A tyrosine on one of the target's helices was the landmark of this site, with a proline and an alanine about a turn away on either side. The target was a bacterial DUF2249 domain-containing protein, and the binder a 74-residue minibinder.

Target sequence: MSDTEQVLDVRNEPPFRRHELIFRTYQALQPGEGFLLVNDHDPKPLYYQFSAEHAGEFTWDYVETGPDVWRVRIGRTAP

Starting binder: MSSREKKLFIAIYLYYKFGPGVLDALSIPEEEFFKYAKKVMKERFKSKEEVIEEGKRLYEKLKNNEEFYEFFPV

A model of the two together, with the target as the first chain:
Amino acid sequence: MSDTEQVLDVRNEPPFRRHELIFRTYQALQPGEGFLLVNDHDPKPLYYQFSAEHAGEFTWDYVETGPDVWRVRIGRTAP
Amino acid sequence: MSSREKKLFIAIYLYYKFGPGVLDALSIPEEEFFKYAKKVMKERFKSKEEVIEEGKRLYEKLKNNEEFYEFFPV
């Protein structure tokens, strides 16, 4: 089985649904796993939510920085 | 507390725990933030630790509320 990156595209979701989908996807990750968030603007506010709730346990790497499409790889750290 | 004040109070917690970048991320002007933070620290709480803990408590209370999504747009 090849490694495949889970992609979560929330651009067509209402804002309250975006939070739910993103955190549910994160909570389902095993240590060392991640997903690619695809959004229509800079999700930097979400970074601070992750910091508040998962400090030291998550990774955050911008893959594409707009202006129209933002892609951020969000991961769960390995021990 | 007004909606704006809730956002500012949560921002105090995030600012002191995770750094000043939160102000730009949440579109909070520095002048408004520091004016509010000074007021809160001087008039309502005995220590920075107490304010941070109350801010964390407010964060946890509101994080699944519709109002919260407006504070942290995604």
């Amino acid at each position: 089985m090849s490694d495949t990156e889970q992609v979560l595209d929330v651009r067509n979701e209402p804002p309250f649904r975006r939070h739910e989908l993103i955190f549910r996807t994160y909570q389902a990750l095993q240590p060392g796993e991640g997903f690619l968030l695809v959004n229509d603007h800079d999700p930097k506010p979400l970074y601070y939510q992750f910091s508040a709730e998962h400090a030291g346990e998550f990774t955050w790497d911008y893959v594409e920085t707009g202006p129209d499409v933002w892609r951020v790889r969000i991961g769960r750290t390995a021990p | 507390m007004s909606s704006r004040e809730k956002k500012l109070f949560i921002a105090i917690y995030l600012y002191y725990k995770f750094g000043p970048g939160v102000l730009d991320a949440l579109s909070i002007p520095e002048e408004e933030f520091f004016k509010y933070a000074k007021k809160v620290m001087k008039e309502r709480f005995k220590s920075k630790e107490e304010v941070i803990e109350e801010g964390k408590r407010l964060y946890e209370k509101l994080k699944n509320n519709e109002e919260f999504y407006e504070f942290f747009p995604v």

All structures were models, and every effect on binding was predicted from them rather than measured. At the outset, the binder's first two helices lay against target Y48 and its neighbours, helix 4 reached target E53, and helix 5 and the tail approached target H19. Each round mutated the parent sequence, meaning the best binder so far.

## Round 1: F18L

Binder F18, in helix 1, rested on target Y48, S51 and A52. With F18L applied, predicted binding was reduced. Leucine reached the same residues, but the hydrogen bond from the binder's V22 backbone to target Y48 disappeared, and binder Y13 left target A52. The branched side chain may have unsettled its neighbours.

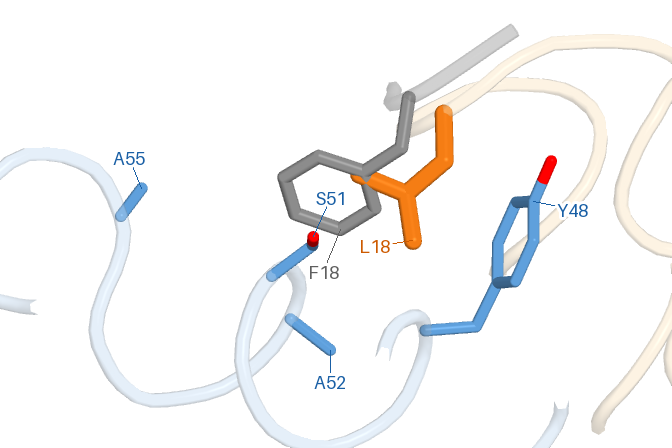
F18L beside target Y48, S51, A52 and A55, with the old side chain gray, the new one orange and target residues blue. The close-ups each come from a single predicted structure, whose polar contacts are dashed; the discussion ignores those that don't recur across predictions.

## Round 2: L14R+F72I

Binder L14, in helix 1, grazed target Y48 and A52, while F72, in the tail, lay on target P45 and Q49 and hydrogen-bonded through its backbone to H19. L14R+F72I showed a large loss in predicted affinity. No reliable complex emerged, and the added charge could not be judged separately from the missing ring.

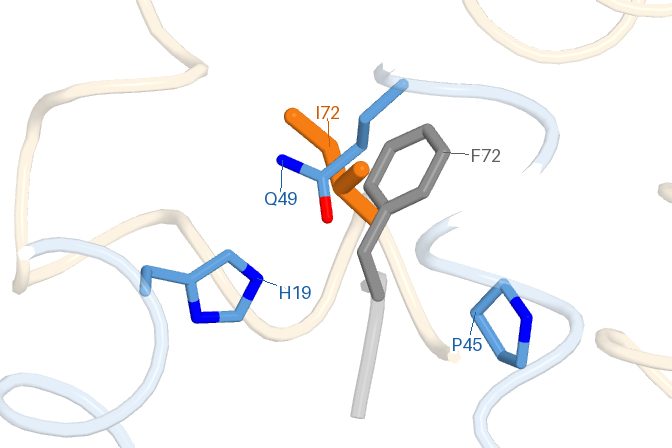
F72I overlaid on the parent's pose, with target H19, P45 and Q49.

## Round 3: V22I

Binder V22, in helix 2, met target Y48 through packing and a backbone hydrogen bond. The V22I variant was modelled as a weaker binder than the parent. Isoleucine kept these interactions, so the contacts did not explain the loss.

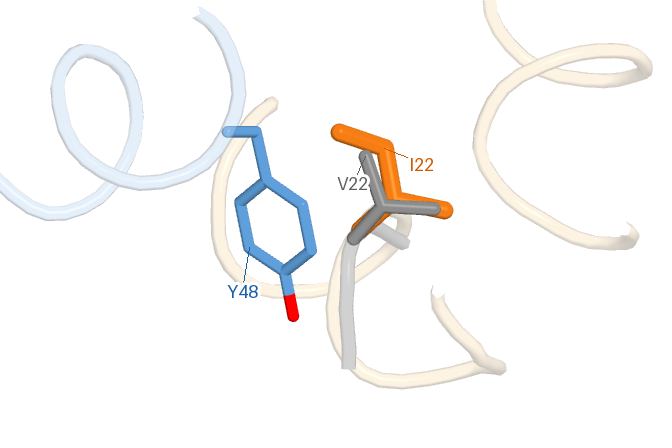
V22I next to target Y48.

## Round 4: V74T

The binder's terminal V74 touched target H19 and L46, and its backbone hydrogen-bonded to target R18 and H41. Modelling V74T suggested better binding, and it entered the parent sequence. Threonine lay against target R18 and L46 and kept the H41 bond. Further away, binder K63 gained a salt bridge to target E53 and binder Y59 a hydrogen bond to target Q49, although some tail contacts lapsed. The benefit may have come from this wider resettling.

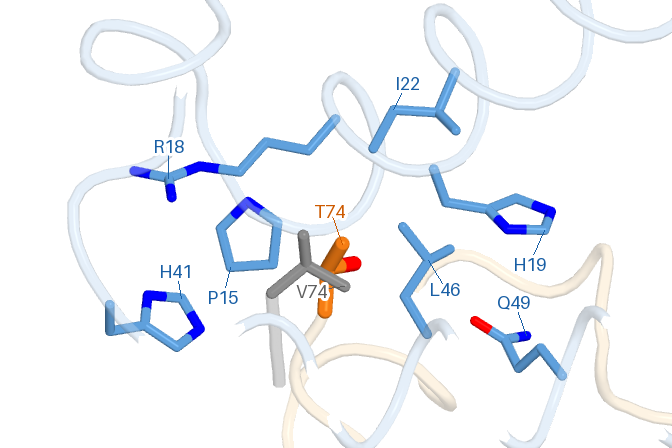
V74T among target R18, H19, H41 and L46.

## Round 5: F18G

F18G removed the binder ring that covered target Y48, S51 and A52. It was a roughly neutral change for predicted binding and was not retained. Glycine only skimmed that patch, while binder K17 came against target A52. The ring was apparently dispensable. Glycine lost the binder's V22 backbone bond just as leucine had in the earlier parent, so that bond alone could not explain leucine's result.

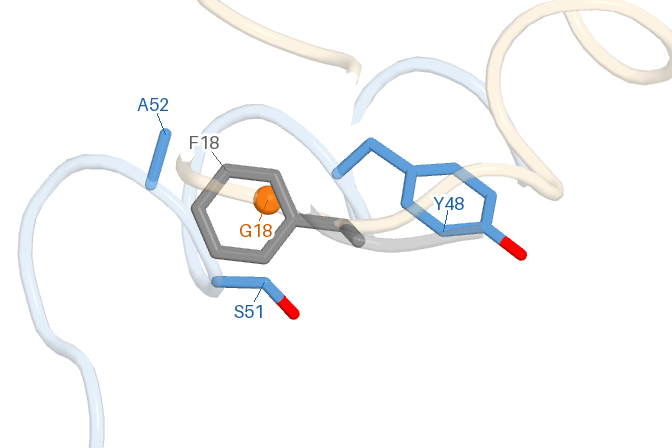
F18G facing target Y48, S51 and A52.

## Round 6: Y69S

Binder Y69, in helix 5, nestled against target P15, F16, H19 and Q49, hydrogen-bonding to H19 and Q49. With Y69S, the binder was predicted to hold the target far less firmly. Its placement became uncertain, probably because serine offered a hydroxyl without the ring's reach or packing surface.

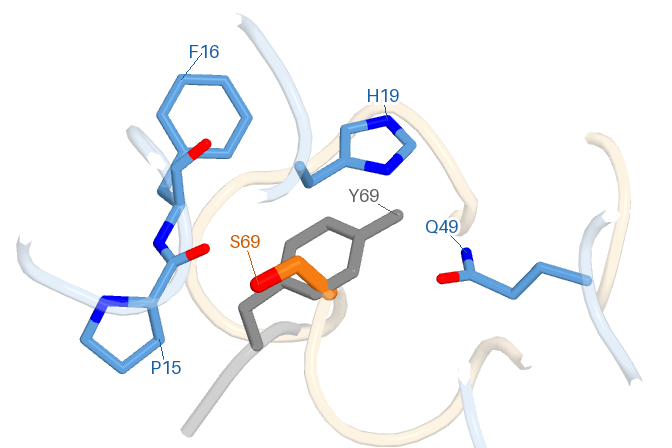
Y69S on the parent's pose, with target P15, F16, H19 and Q49.

## Round 7: Y69R

Y69R replaced the same binder tyrosine, amid target P15, F16, H19 and Q49, with a long, charged side chain. Computed binding was sharply reduced, and no dependable bound structure resulted. Length was apparently not enough, and positive charge may have been unwelcome near target R17 and R18.

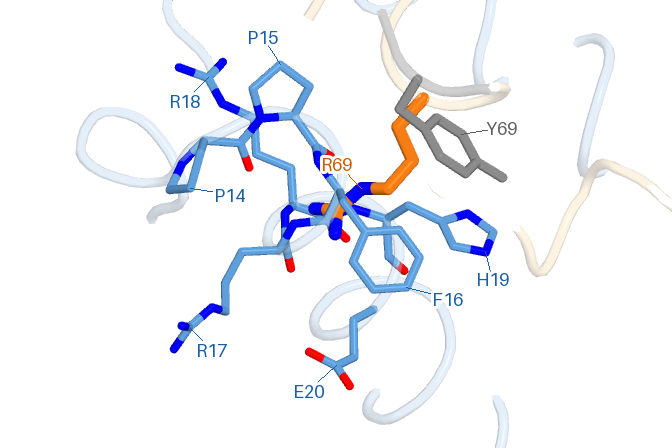
Y69R on the parent's pose, along target residues P14 through E20.

## Round 8: V22P

V22P put proline where the binder's valine touched target Y48 and bonded to it through the backbone. The variant suffered a large loss in predicted affinity and could not be placed with confidence. Proline restricts the backbone and lacks an amide hydrogen, so it may have distorted helix 2 or disrupted that bond.

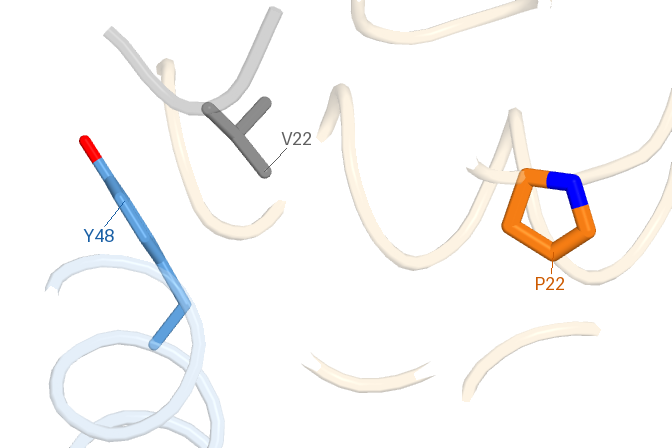
V22P superimposed on the parent's pose beside target Y48.

## Round 9: F72Y

F72Y added a hydroxyl to the binder ring lying on target P45 and Q49. This variant was the stronger binder in the prediction and became the parent sequence, alongside V74T. Tyrosine preserved the packing and hydrogen-bonded to the backbone of target P45, while binder N64 gained a bond to target H19. The hydroxyl likely helped anchor a ring that already fitted.

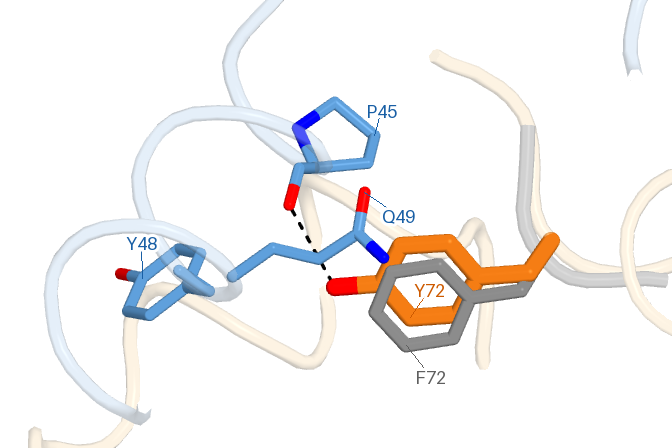
F72Y against target P45, Y48 and Q49.

## Round 10: P73V

In this parent, the binder's tail residue P73 leaned on target P45. Modelling P73V suggested much poorer binding, with no trustworthy arrangement of the complex. Proline's rigidity may have kept the flanking binder residues, Y72 and T74, aimed at the target.

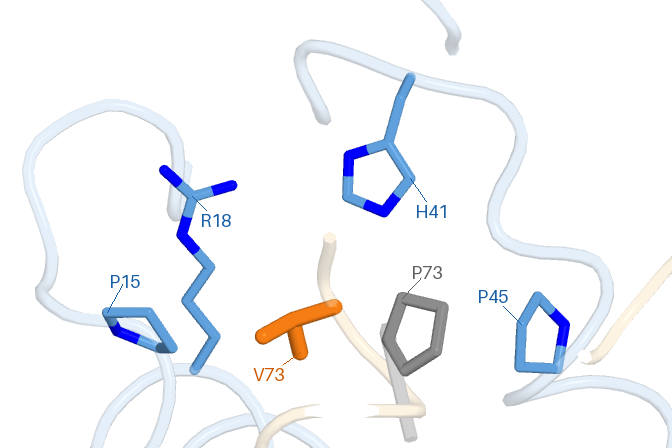
P73V near target P15, R18, H41 and P45.

## Round 11: L14I+L26A

Binder L14 brushed target Y48 and A52, and binder L26, in helix 2, sat against target P45. L14I+L26A was a major setback for predicted binding, leaving the binding mode unresolved. Either altered packing in helix 1 or lost nonpolar cover over target P45 could have been responsible.

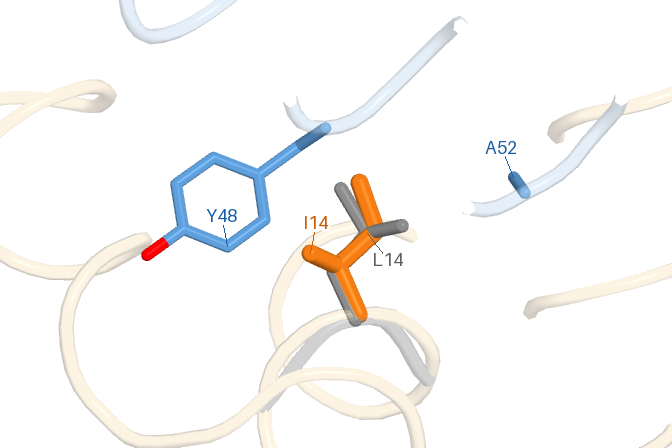
L14I overlaid on the parent's pose, with target Y48 and A52.

## Round 12: L14I

L14I alone changed the binder leucine at the fringe of target Y48 and A52. The binder was expected to hold the target about as firmly, and the parent stayed unchanged. Isoleucine made fuller contact with target Y48 without evident benefit. Its tolerance implicated L26A in the previous loss, though an effect of the combination remained possible.

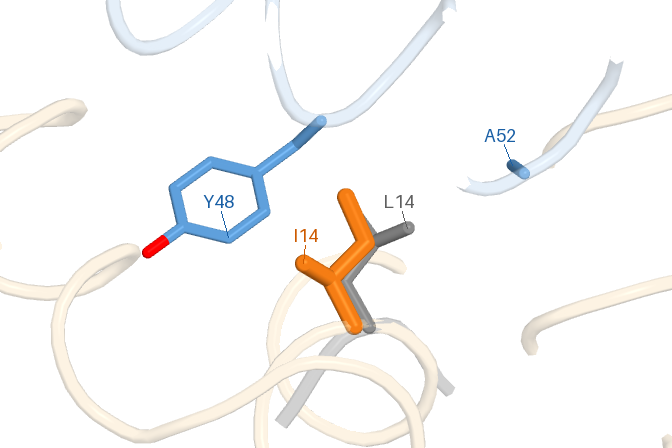
L14I beside target Y48 and A52.

## Round 13: K63D+F68V

Binder K63, in helix 4, formed a salt bridge with target E53 and a backbone hydrogen bond to target H19. Binder F68, in helix 5, scarcely reached target Q49. With K63D+F68V applied, predicted binding fell steeply, and no convincing complex formed. Aspartate would plausibly repel target E53, but losing the phenylalanine might also have disturbed the binder's fold.

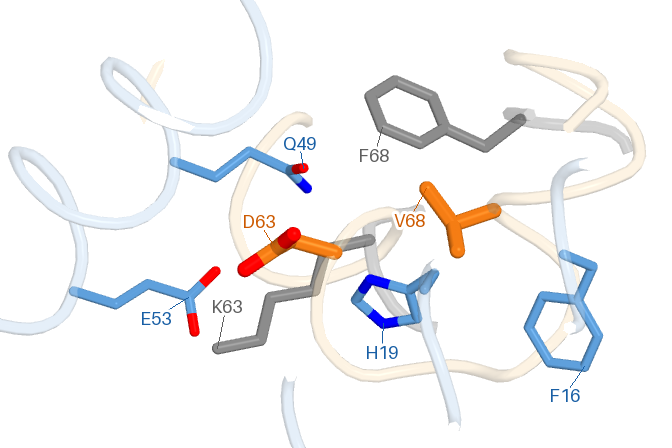
K63D+F68V on the parent's pose, with target F16, H19, Q49 and E53.

## Round 14: F45K+T74I

Binder F45, in a loop, had no lasting contact with the target. Binder T74 touched target L46 and made backbone hydrogen bonds to target N39 and H41. F45K+T74I gave a gain in predicted affinity, and both mutations were carried forward.

The lysine likewise found no steady partner. Isoleucine spread across target R18, H19, P45 and L46 and kept the H41 bond, although binder K63 and N64 lost their bonds to target H19. Broader nonpolar packing was a plausible cause, but neither mutation was tested alone.

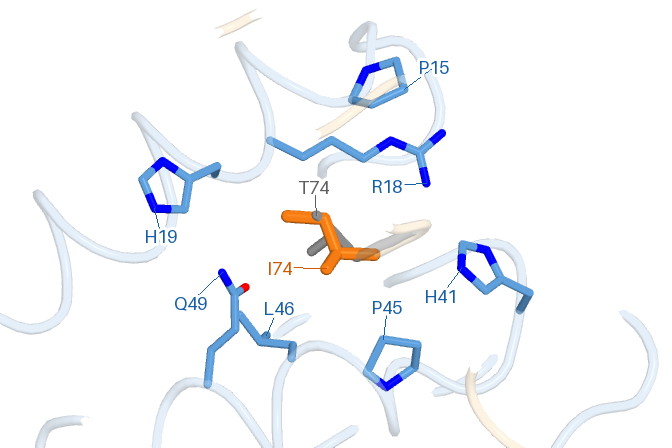
T74I among target R18, H19, H41, P45 and L46.

## Round 15: A25D

Binder A25, in helix 2, was tucked against target K44, P45 and Y48. The A25D variant was computed to be much the weaker binder. Aspartate did gain a salt bridge to target K44 and a hydrogen bond to Y48, but it left P45. The binder also lost its V22 backbone bond and its Y13 contact with target A52. Stripping water from a carboxylate in so snug a spot probably cost more than the new bonds repaid.

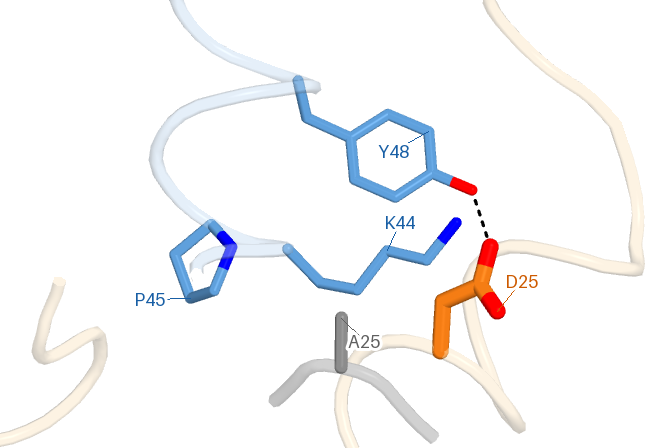
A25D against target K44, P45 and Y48.

## Round 16: Y69F

Binder Y69 lay on target P15, F16 and H19 and hydrogen-bonded to target H19 and Q49. Modelling Y69F, which removed only the hydroxyl, suggested far poorer binding. The complex was no longer well defined. Together with serine and arginine, this implied that the position needed both the ring and the hydroxyl at its tip.

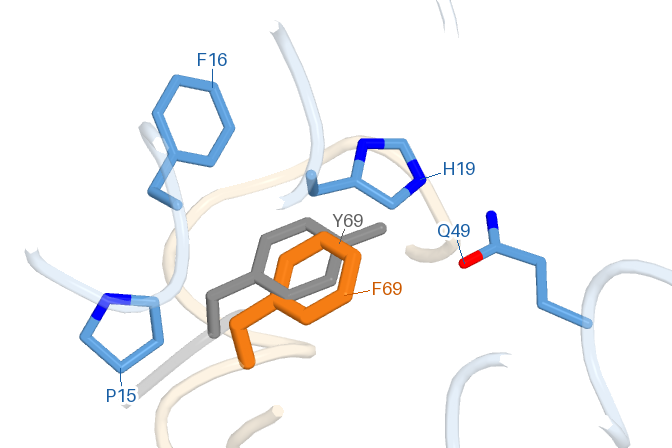
Y69F with target P15, F16, H19 and Q49.

## Round 17: V22L

V22L lengthened the binder side chain resting on target Y48. With it, the binder was predicted to hold the target far less firmly. Leucine retained the packing and backbone bond, but binder A25 parted from target Y48, and binder Y13 from target A52. Extra bulk may have propped the helices away, and a tight space would also fit isoleucine's smaller loss.

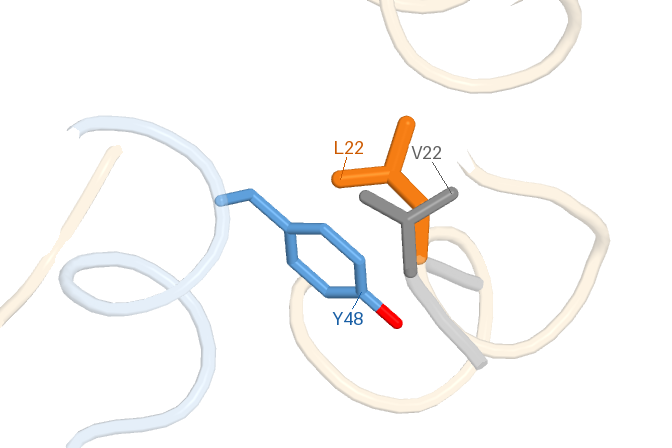
V22L next to target Y48.

## What the target wanted

The best design was F45K+F72Y+V74I relative to the start. It came from round 14, had a confidently modelled interface, and was predicted to bind far better than the starting binder.

Final binder: MSSREKKLFIAIYLYYKFGPGVLDALSIPEEEFFKYAKKVMKERKKSKEEVIEEGKRLYEKLKNNEEFYEFYPI

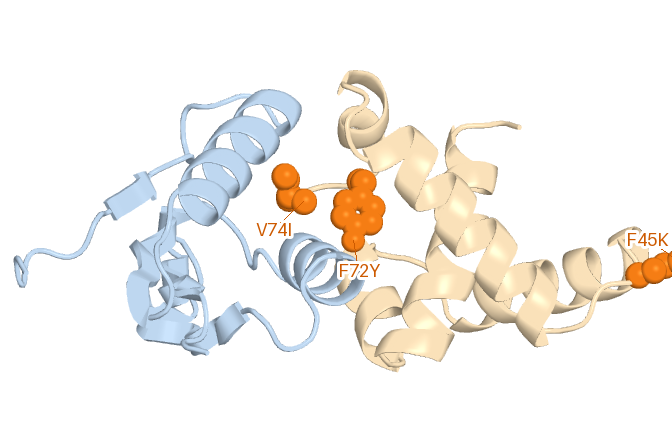
The final complex, with the target pale blue, the binder pale orange and the side chains of F45K+F72Y+V74I as orange spheres.

The predictions favored tyrosines that combined packing with hydrogen bonding: binder Y69 against target P15, F16, H19 and Q49, and binder Y72 over target P45. They also favored proline at binder position 73 and, at least alongside F45K, an isoleucine at 74 that packed between target H19 and L46 with its backbone bonded to H41.

Around target Y48 and P45, the preference was for closely fitted nonpolar side chains: binder V22, A25 and probably L26. Binder Y59 and K63 supplied polar partners for target E53, though their contributions were never isolated. Helix 1 was more forgiving, accepting isoleucine at 14 and glycine, but not leucine, at 18. The predictions argued against extra bulk or proline at binder position 22, any tested replacement of Y69, and aspartate at 25, even with a salt bridge on offer.